# A minibinder for a MarR family transcriptional regulator

The target is a MarR family transcriptional regulator from Coriobacteriales.

Target sequence: MCTIIGDESSETLPNGSAATTGANASDSPEDALARRLLAGLGYCGHFMHFHGGGRSGKAPIICLIAKHGGQMSQQELGSFFELKPGSLSEVLAKIETAGLIERTRNPEDRRQLTIRLTEKGIAEAARDQEERILFRRRAFDCLTVEEQEQLAEMLEKIRTRWEELA

Starting binder sequence: EDFSIYDLGDSEEGIRLGFRLFALQMVRWFGPDDLSVEEQRRIVQSRARSRSLRRRFFFGREASRNPSLSRSLFQ

Computed backbone of the complex, before any changes:
């Protein structure tokens, strides 16, 4: 259940001793509380990046192609990411080597490469969606529904304030 | 097997692609489920965010001169 969360966090620095050896911040009670809050938010972001699929190199691309009906031109992909036409070549080669896409010349315009999901690519895109759904269903089950609602309200206040400060 | 956005090399183009792949994944996993491809593209391609982060937005310095510029990072 909490395997995604617990295995990686048990050795992180809840101990303030390590933080105080790097002592760059004021030690006021307000600053100490702010550091606790930012550490909590930072850990959650770190977890989503490393364990919730955020560092995936393939998932955003194959899922985008799936949303486009299972195929896209390489030019459309480059335009989506605002990258030069050749900038995706290495990544697409890795995804093709993994068996998730095929690249073929467009028979009506041989200058265009068509990127199409394989059956394996379709299955992997579906798996990413299933993992996303499972994460949402379990991510907050350590809290009551009332606590989840209160947290959502507090995060919205923080988001609004941070947008004002940016 | 999945590869990481960190396996894209350390060139400027590789780093930029990794950042945009990360942004798309975050929108897909944690944003609304019903976003169209066009809406996802707009979020990933935010011009104000890209220009603000690289040239003008240095956590307060440029924003203090133009605070409204920052509000368009996700539009």
């Amino acid at each position: 259940m909490c395997t995604i969360i617990g295995d990686e966090s048990s050795e992180t620095l809840p101990n303030g001793s390590a933080a105080t050896t790097g002592a760059n911040a004021s030690d006021s009670p307000e600053d100490a509380l702010a550091r606790r809050l930012l550490a909590g938010l930072g850990y959650c972001g770190h977890f989503m990046h490393f364990h919730g699929g955020g560092r995936s190199g393939k998932a955003p691309i194959i899922c985008l192609i799936a949303k486009h009906g299972g195929q896209m031109s390489q030019q459309e992909l480059g335009s989506f990411f605002e990258l030069k036409p050749g900038s995706l070549s290495e990544v697409l080669a890795k995804i093709e080597t993994a068996g998730l896409i095929e690249r073929t010349r467009n028979p009506e315009d041989r200058r265009q490469l068509t990127i199409r999901l394989t059956e394996k690519g379709i299955a992997e895109a579906a798996r990413d969606q299933e993992e996303r759904i499972l994460f949402r269903r379990r991510a907050f089950d350590c809290l009551t529904v009332e606590e989840q609602e209160q947290l959502a309200e507090m995060l919205e206040k923080i988001r609004t304030r941070w947008e004002e400060l940016a | 097997e999945d590869f990481s956005i960190y396996d894209l090399g350390d060139s400027e183009e590789g780093i930029r692609l990794g950042f945009r792949l990360f942004a798309l994944q975050m929108v897909r996993w944690f944003g609304p489920d019903d976003l169209s491809v066009e809406e996802q593209r707009r979020i990933v391609q935010s011009r104000a965010r890209s220009r603000s982060l690289r040239r003008r937005f240095f956590f307060g310095r440029e924003a203090s001169r133009n605070p409204s510029l920052s509000r368009s990072l996700f539009q």

All structures and binding effects here are computed predictions; none comes from an experiment.

## The N-terminal loop and helix 1

Binder loop residue I5 lies against target R55, their backbones hydrogen-bonded, while M26 in helix 1 grazes target M48 and G54. Are I5V and M26G together predicted to weaken binding?

Yes, greatly. The mutant cannot be placed reliably on the target, so its contacts are unknown. Glycine may destabilize the helix, but the smaller valine could also contribute.

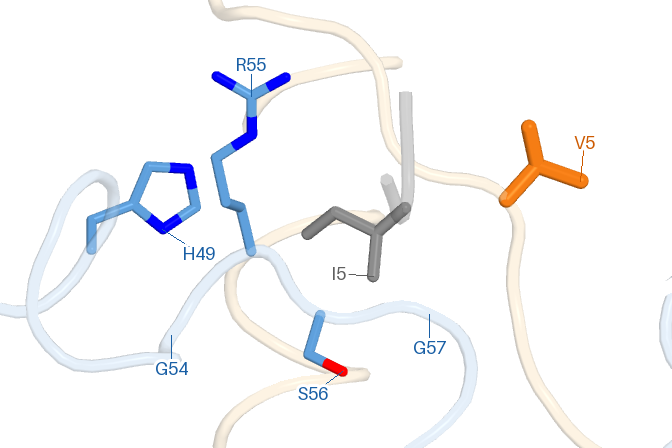
I5V overlaid on the earlier pose near target R55, with the old side chain gray, the new one orange and target residues blue. Each close-up shows one of several predicted models, with close polar atoms joined by dashes; the text follows the consensus of the predictions, so the two can differ.

Binder F3 shares a backbone hydrogen bond with target G57 and touches target K58, V91, K94 and I95. Binder W29 hydrogen-bonds to target D128 and contacts G52, E131, R132 and F135. Is the F3A, W29E mutant expected to bind more tightly than the starting design?

No, predicted binding is weaker, and no dependable pose emerges. Losing either aromatic side chain plausibly removes useful packing.

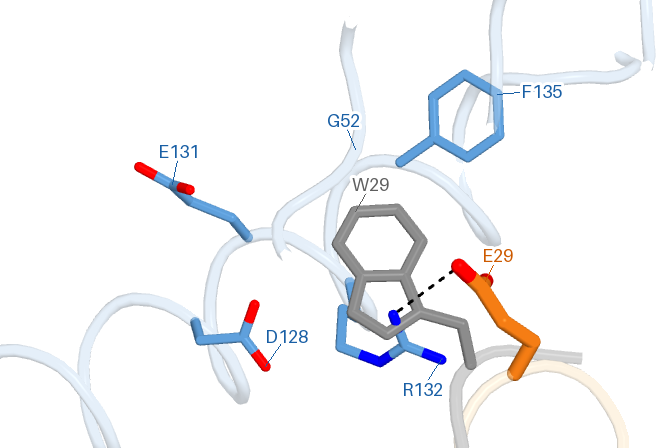
W29E among target G52, D128, E131, R132 and F135.

Binder Y6 hydrogen-bonds to target H49, Q25 to target G53 and D128, and helix 2's Q45 to the backbone of target S79 and F80. Is predicted binding lower or higher after Y6P, Q25H and Q45Y?

Lower, so the starting design remains the best so far. The pose is uncertain. Proline might distort the loop, or the new rings at 25 and 45 might fit poorly.

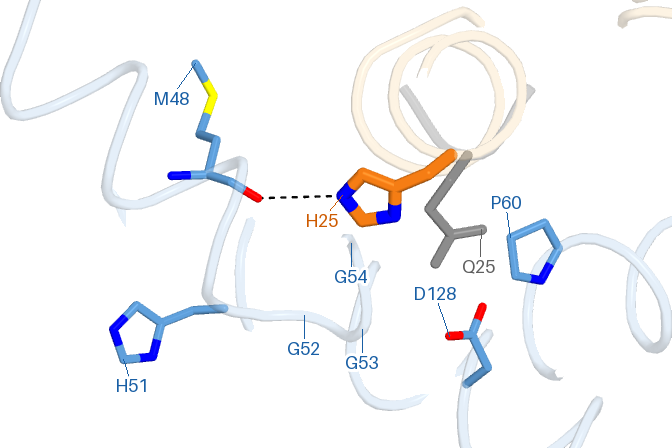
Q25H near target G53, P60 and D128.

## The surface around target H49 and F50

Binder G60, in helix 3, has no stable contact with the target. Does G60L weaken modelled binding?

No, it strengthens it, and this mutant becomes the best design so far. L60 only brushes target H49 and F50, but binder S64 now reaches target F50 and R55, and binder S70 meets target H46. Leucine favors a helix more than glycine does, so it may help by steadying this region.

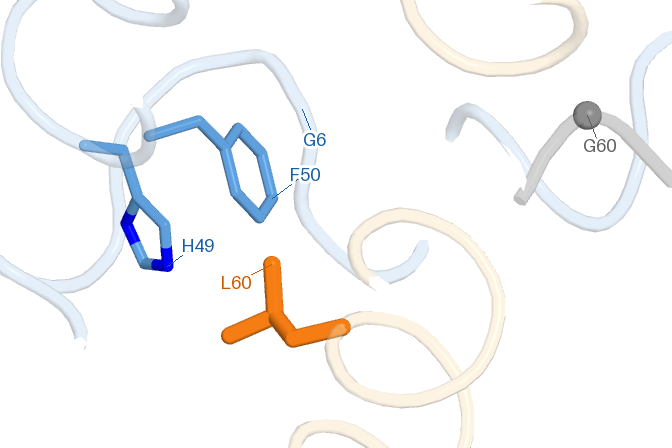
G60L near target H49 and F50, with the old binder overlaid on the new pose.

In helix 1, binder L21 nestles against target P60, I61 and F81, and F22 against target H49 and G54. Binder S72, in helix 4, makes no lasting contact. Is the L21H, F22I, S72E mutant predicted to bind more tightly than the best design so far?

No, it is predicted to bind more weakly. H21 trades target F81 for a backbone hydrogen bond to G57, I22 retains only H49, and E72 stays clear. Binder Q25 and W29 lose their hydrogen bonds to target D128. Putting polar histidine in a hydrophobic patch is one likely cost.

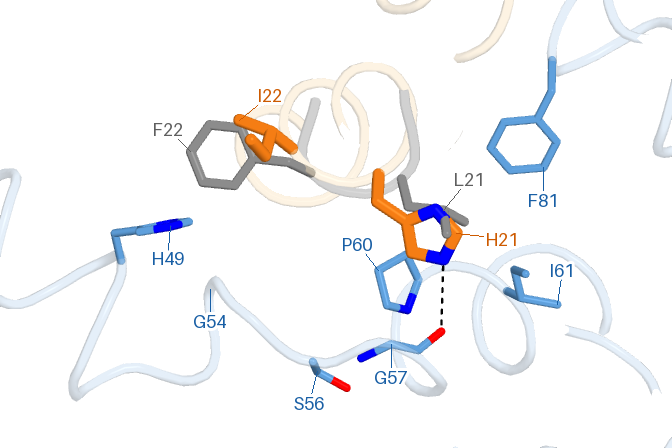
L21H and F22I beside target H49, G57, P60, I61 and F81.

Binder S64 touches target F50 and hydrogen-bonds to target R55. Is computed binding lower or higher after S64D?

Neither; it is essentially the same, and serine stays. D64 keeps the F50 contact and forms a salt bridge with R55, which may only repay the cost of stripping water from the charges.

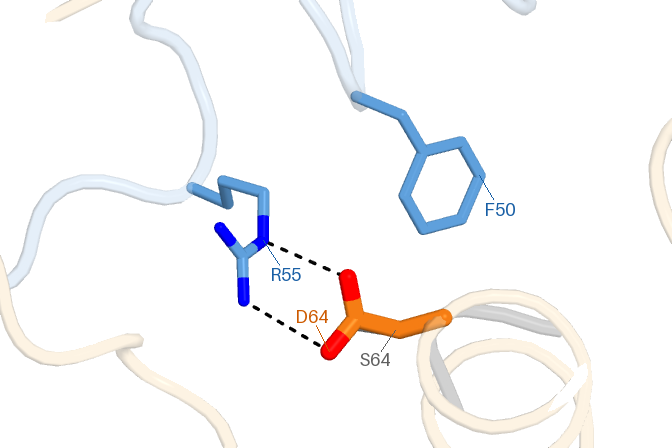
S64D beside target F50 and R55.

Binder R56, in helix 3, has no consistent target partner. Is R56K expected to weaken binding?

No, predicted binding looks unaffected, and the change is not kept. Lysine carries the same charge and likewise finds no partner.

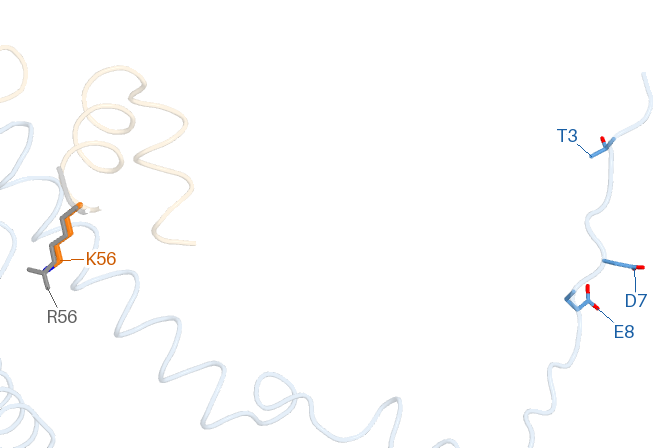
R56K with target T3, D7 and E8.

## Around the target's glycine-rich loop

Binder D2 hydrogen-bonds to target S56 and the backbone of G57 and K58. Binder R56 and helix 4's R71 lack stable contacts. Does the D2E, R56Y, R71E mutant have tighter predicted binding than the best design so far?

Yes, much tighter, and all three changes carry forward. E2 keeps the S56 bond and forms a salt bridge with target K58, despite nearing like-charged target E124. Y56 remains unengaged, while E71 skims target H46 and H51. Elsewhere, binder R20, R28 and W29 gain packing, though R20 loses its salt bridge to target E82. Longer reach at 2 or reversed charge at 71 could help, but neither is tested alone.

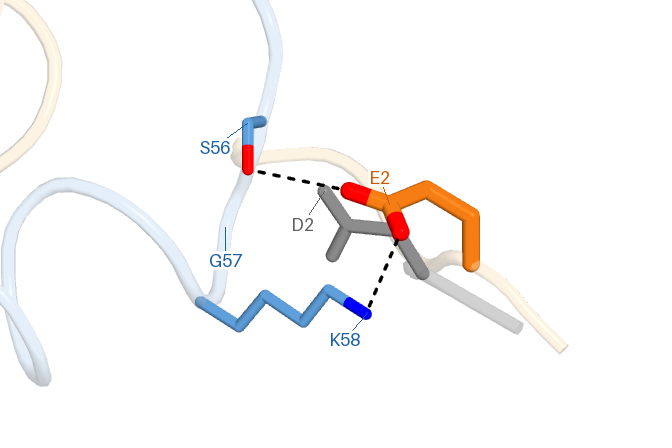
D2E beside target S56, G57 and K58.

Binder Y56 has no regular partner, and S64 now only grazes target F50 and R55. Is modelled binding lower or higher after Y56W and S64Y?

Neither, and both changes are dropped. W56 makes no lasting contact, while Y64 lies against F50 and R55. The added packing brings no evident benefit, for reasons the contacts leave unclear.

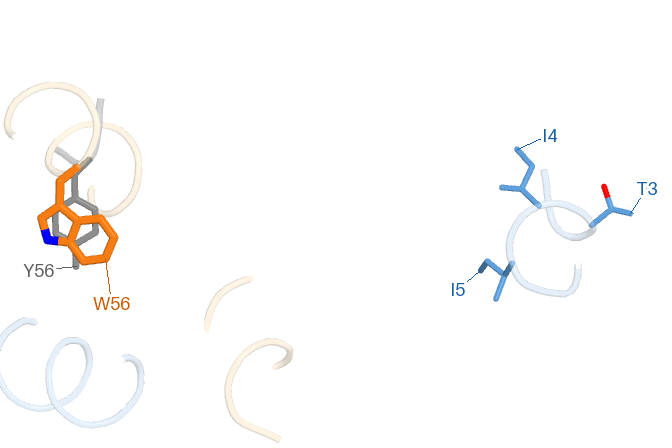
Y56W with target T3, I4 and I5.

Binder Q25 hydrogen-bonds to the backbone of target G53 and rests on target P60. Does Q25I weaken predicted binding?

No, it looks unaffected, and glutamine stays. I25 contacts target G54, R55 and P60, so nonpolar packing may make up for the lost hydrogen bond.

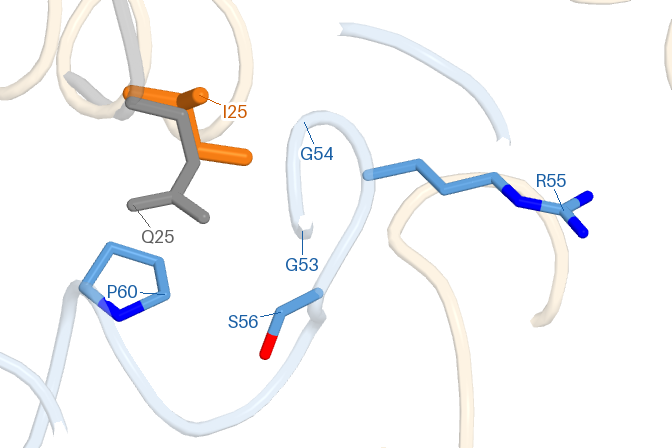
Q25I near target G53, G54, R55 and P60.

Binder Y56 still makes no stable contact. Is the Y56L mutant expected to bind more tightly than the best design so far?

No, predicted binding is essentially unchanged, so tyrosine remains. L56 is also unengaged, which may explain the tolerance. Binder S64 and S70 gain hydrogen bonds to target R55 and H46, respectively, without apparent effect.

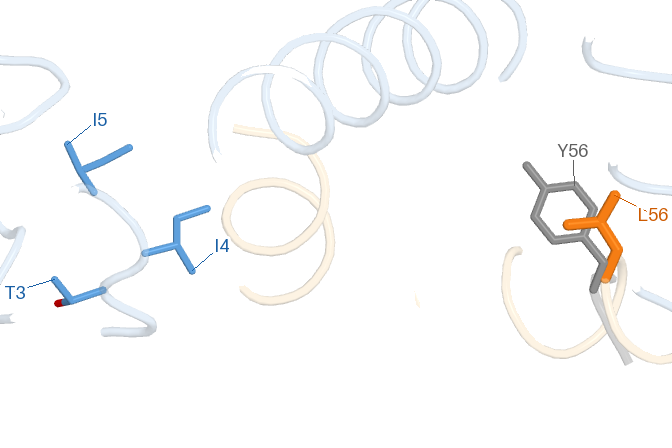
Y56L with target T3, I4 and I5.

## The patches around target H46 and F80

Binder F74, in helix 4, covers target G42, Y43 and H46, whereas binder Y56 lacks a partner. Is computed binding lower or higher after Y56R and F74I?

Much lower. I74 reaches only H46, R56 has no stable contact, and binder D33 loses its backbone hydrogen bond to target K67. A flat ring probably suits the surface over G42 better than branched isoleucine, although restoring arginine at 56 may also cost something.

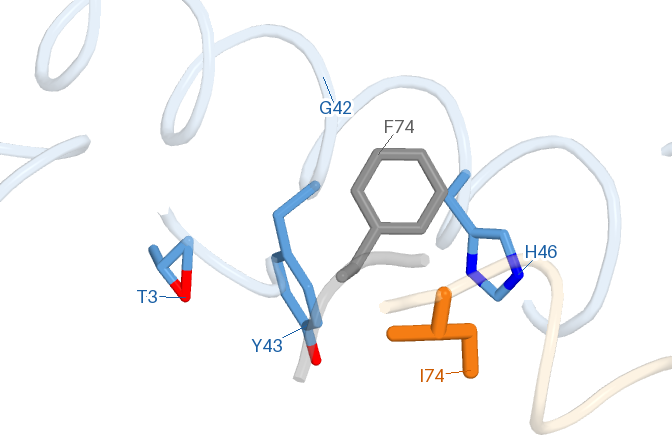
F74I beside target G42, Y43 and H46.

Binder R41, in helix 2, leans on target F80, while binder loop residue S50 makes no lasting contact. Are R41Q and S50R predicted to weaken binding?

Yes, greatly. Q41 still touches F80 and adds a hydrogen bond to the backbone of target S79, but the pose shifts. Binder Y6 loses its packing with target H49, and binder R20 exchanges target L83 for E82. Either change might drive this rearrangement, and the local contacts alone do not explain the large loss.

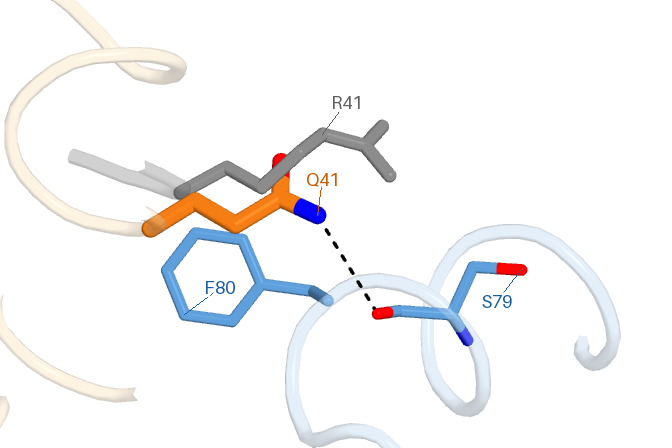
R41Q beside target S79 and F80.

Binder I5 holds target R55 through packing and a backbone hydrogen bond, while S70 in helix 4 just brushes target H46. Is the I5L, S70Y mutant predicted to bind more tightly than the best design so far?

Yes, it is, and both changes are kept. L5 preserves both interactions with R55, and Y70 settles against H46. Binder Y6 moves from target H49 to F50, and binder M26 meets H49. Tyrosine's broader contact with the histidine ring is a plausible gain, though leucine may also help seat the loop.

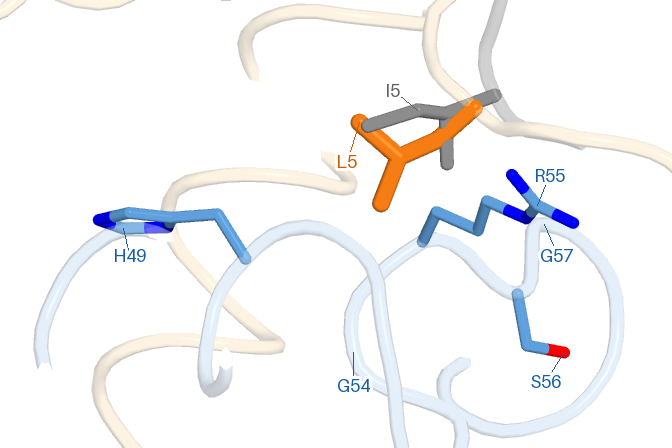
I5L near target H49, G54, R55, S56 and G57.

Binder E13 in helix 1 hydrogen-bonds to target S87, and V37 in helix 2 touches target L64, K67, H68 and F80. Binder Y56 now rests against target H49 and hydrogen-bonds to it. Is predicted binding lower or higher after E13D, V37L and Y56F?

Lower. D13 keeps the S87 bond, but L37 loses K67 and F80, and F56 no longer holds H49. A poorer fit at 37 or the missing hydroxyl at 56 could be responsible.

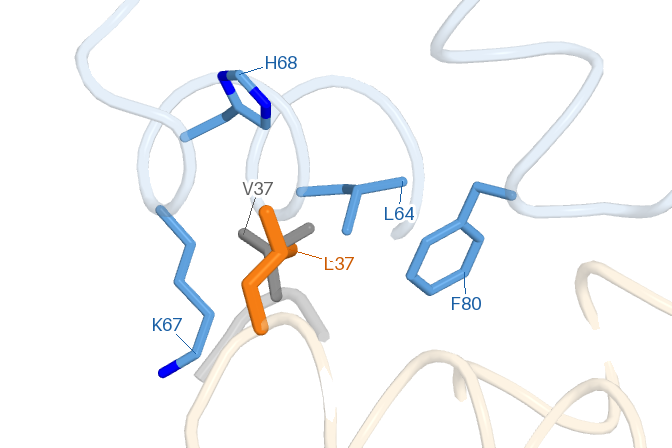
V37L among target L64, K67, H68 and F80.

## The interface as a whole

The best design overall carries D2E, I5L, R56Y, G60L, S70Y and R71E. It is predicted to bind far better than the starting design, with a confidently modelled interface.

Final binder sequence: EEFSLYDLGDSEEGIRLGFRLFALQMVRWFGPDDLSVEEQRRIVQSRARSRSLRRYFFFLREASRNPSLYESLFQ

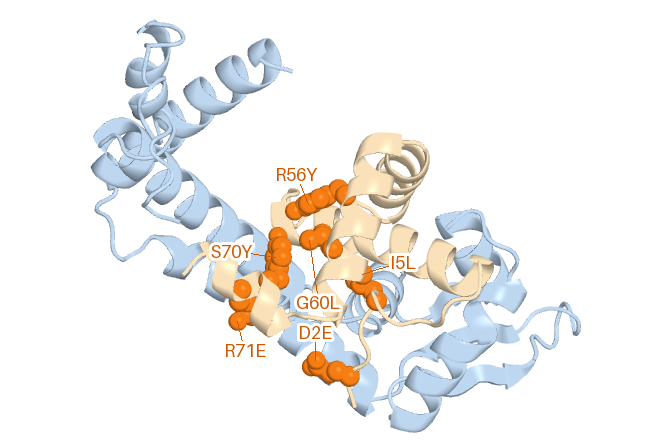
The final complex, with the target pale blue, the binder pale orange and side chains that differ from the start as orange spheres.

The predictions favor a broad nonpolar contact surface. Binder F3 and L17 cover the area around target V91, L21 and L24 cover target P60 and F81, and W29 reaches target M48 and F135. Binder V37 and R41 lie against target F80. Polar links frame this packing: backbone hydrogen bonds from binder positions 3 and 5, and salt bridges from binder R28, D33 and R49 to target D128, R136 and E82, respectively.

They also favor extending the interface over target H46, H49 and F50, with leucine at binder position 60, aromatic rings at 70 and 74, and glutamate at 71. Only G60L shows a benefit in isolation; the other retained changes, including E2 and L5 in the binder loop, arrive in groups. Binder positions 25, 56 and 64 tolerate some substitutions, although tyrosine at 56 may matter once it reaches target H49.

With the caution that each comes from a combined mutant, the predictions argue against removing the binder's rings at 3, 29 or 74, placing glycine at 26 or proline at 6, making 21 polar, enlarging 37, or pairing R41Q with S50R. An added salt bridge or hydrogen bond does not by itself ensure tighter predicted binding.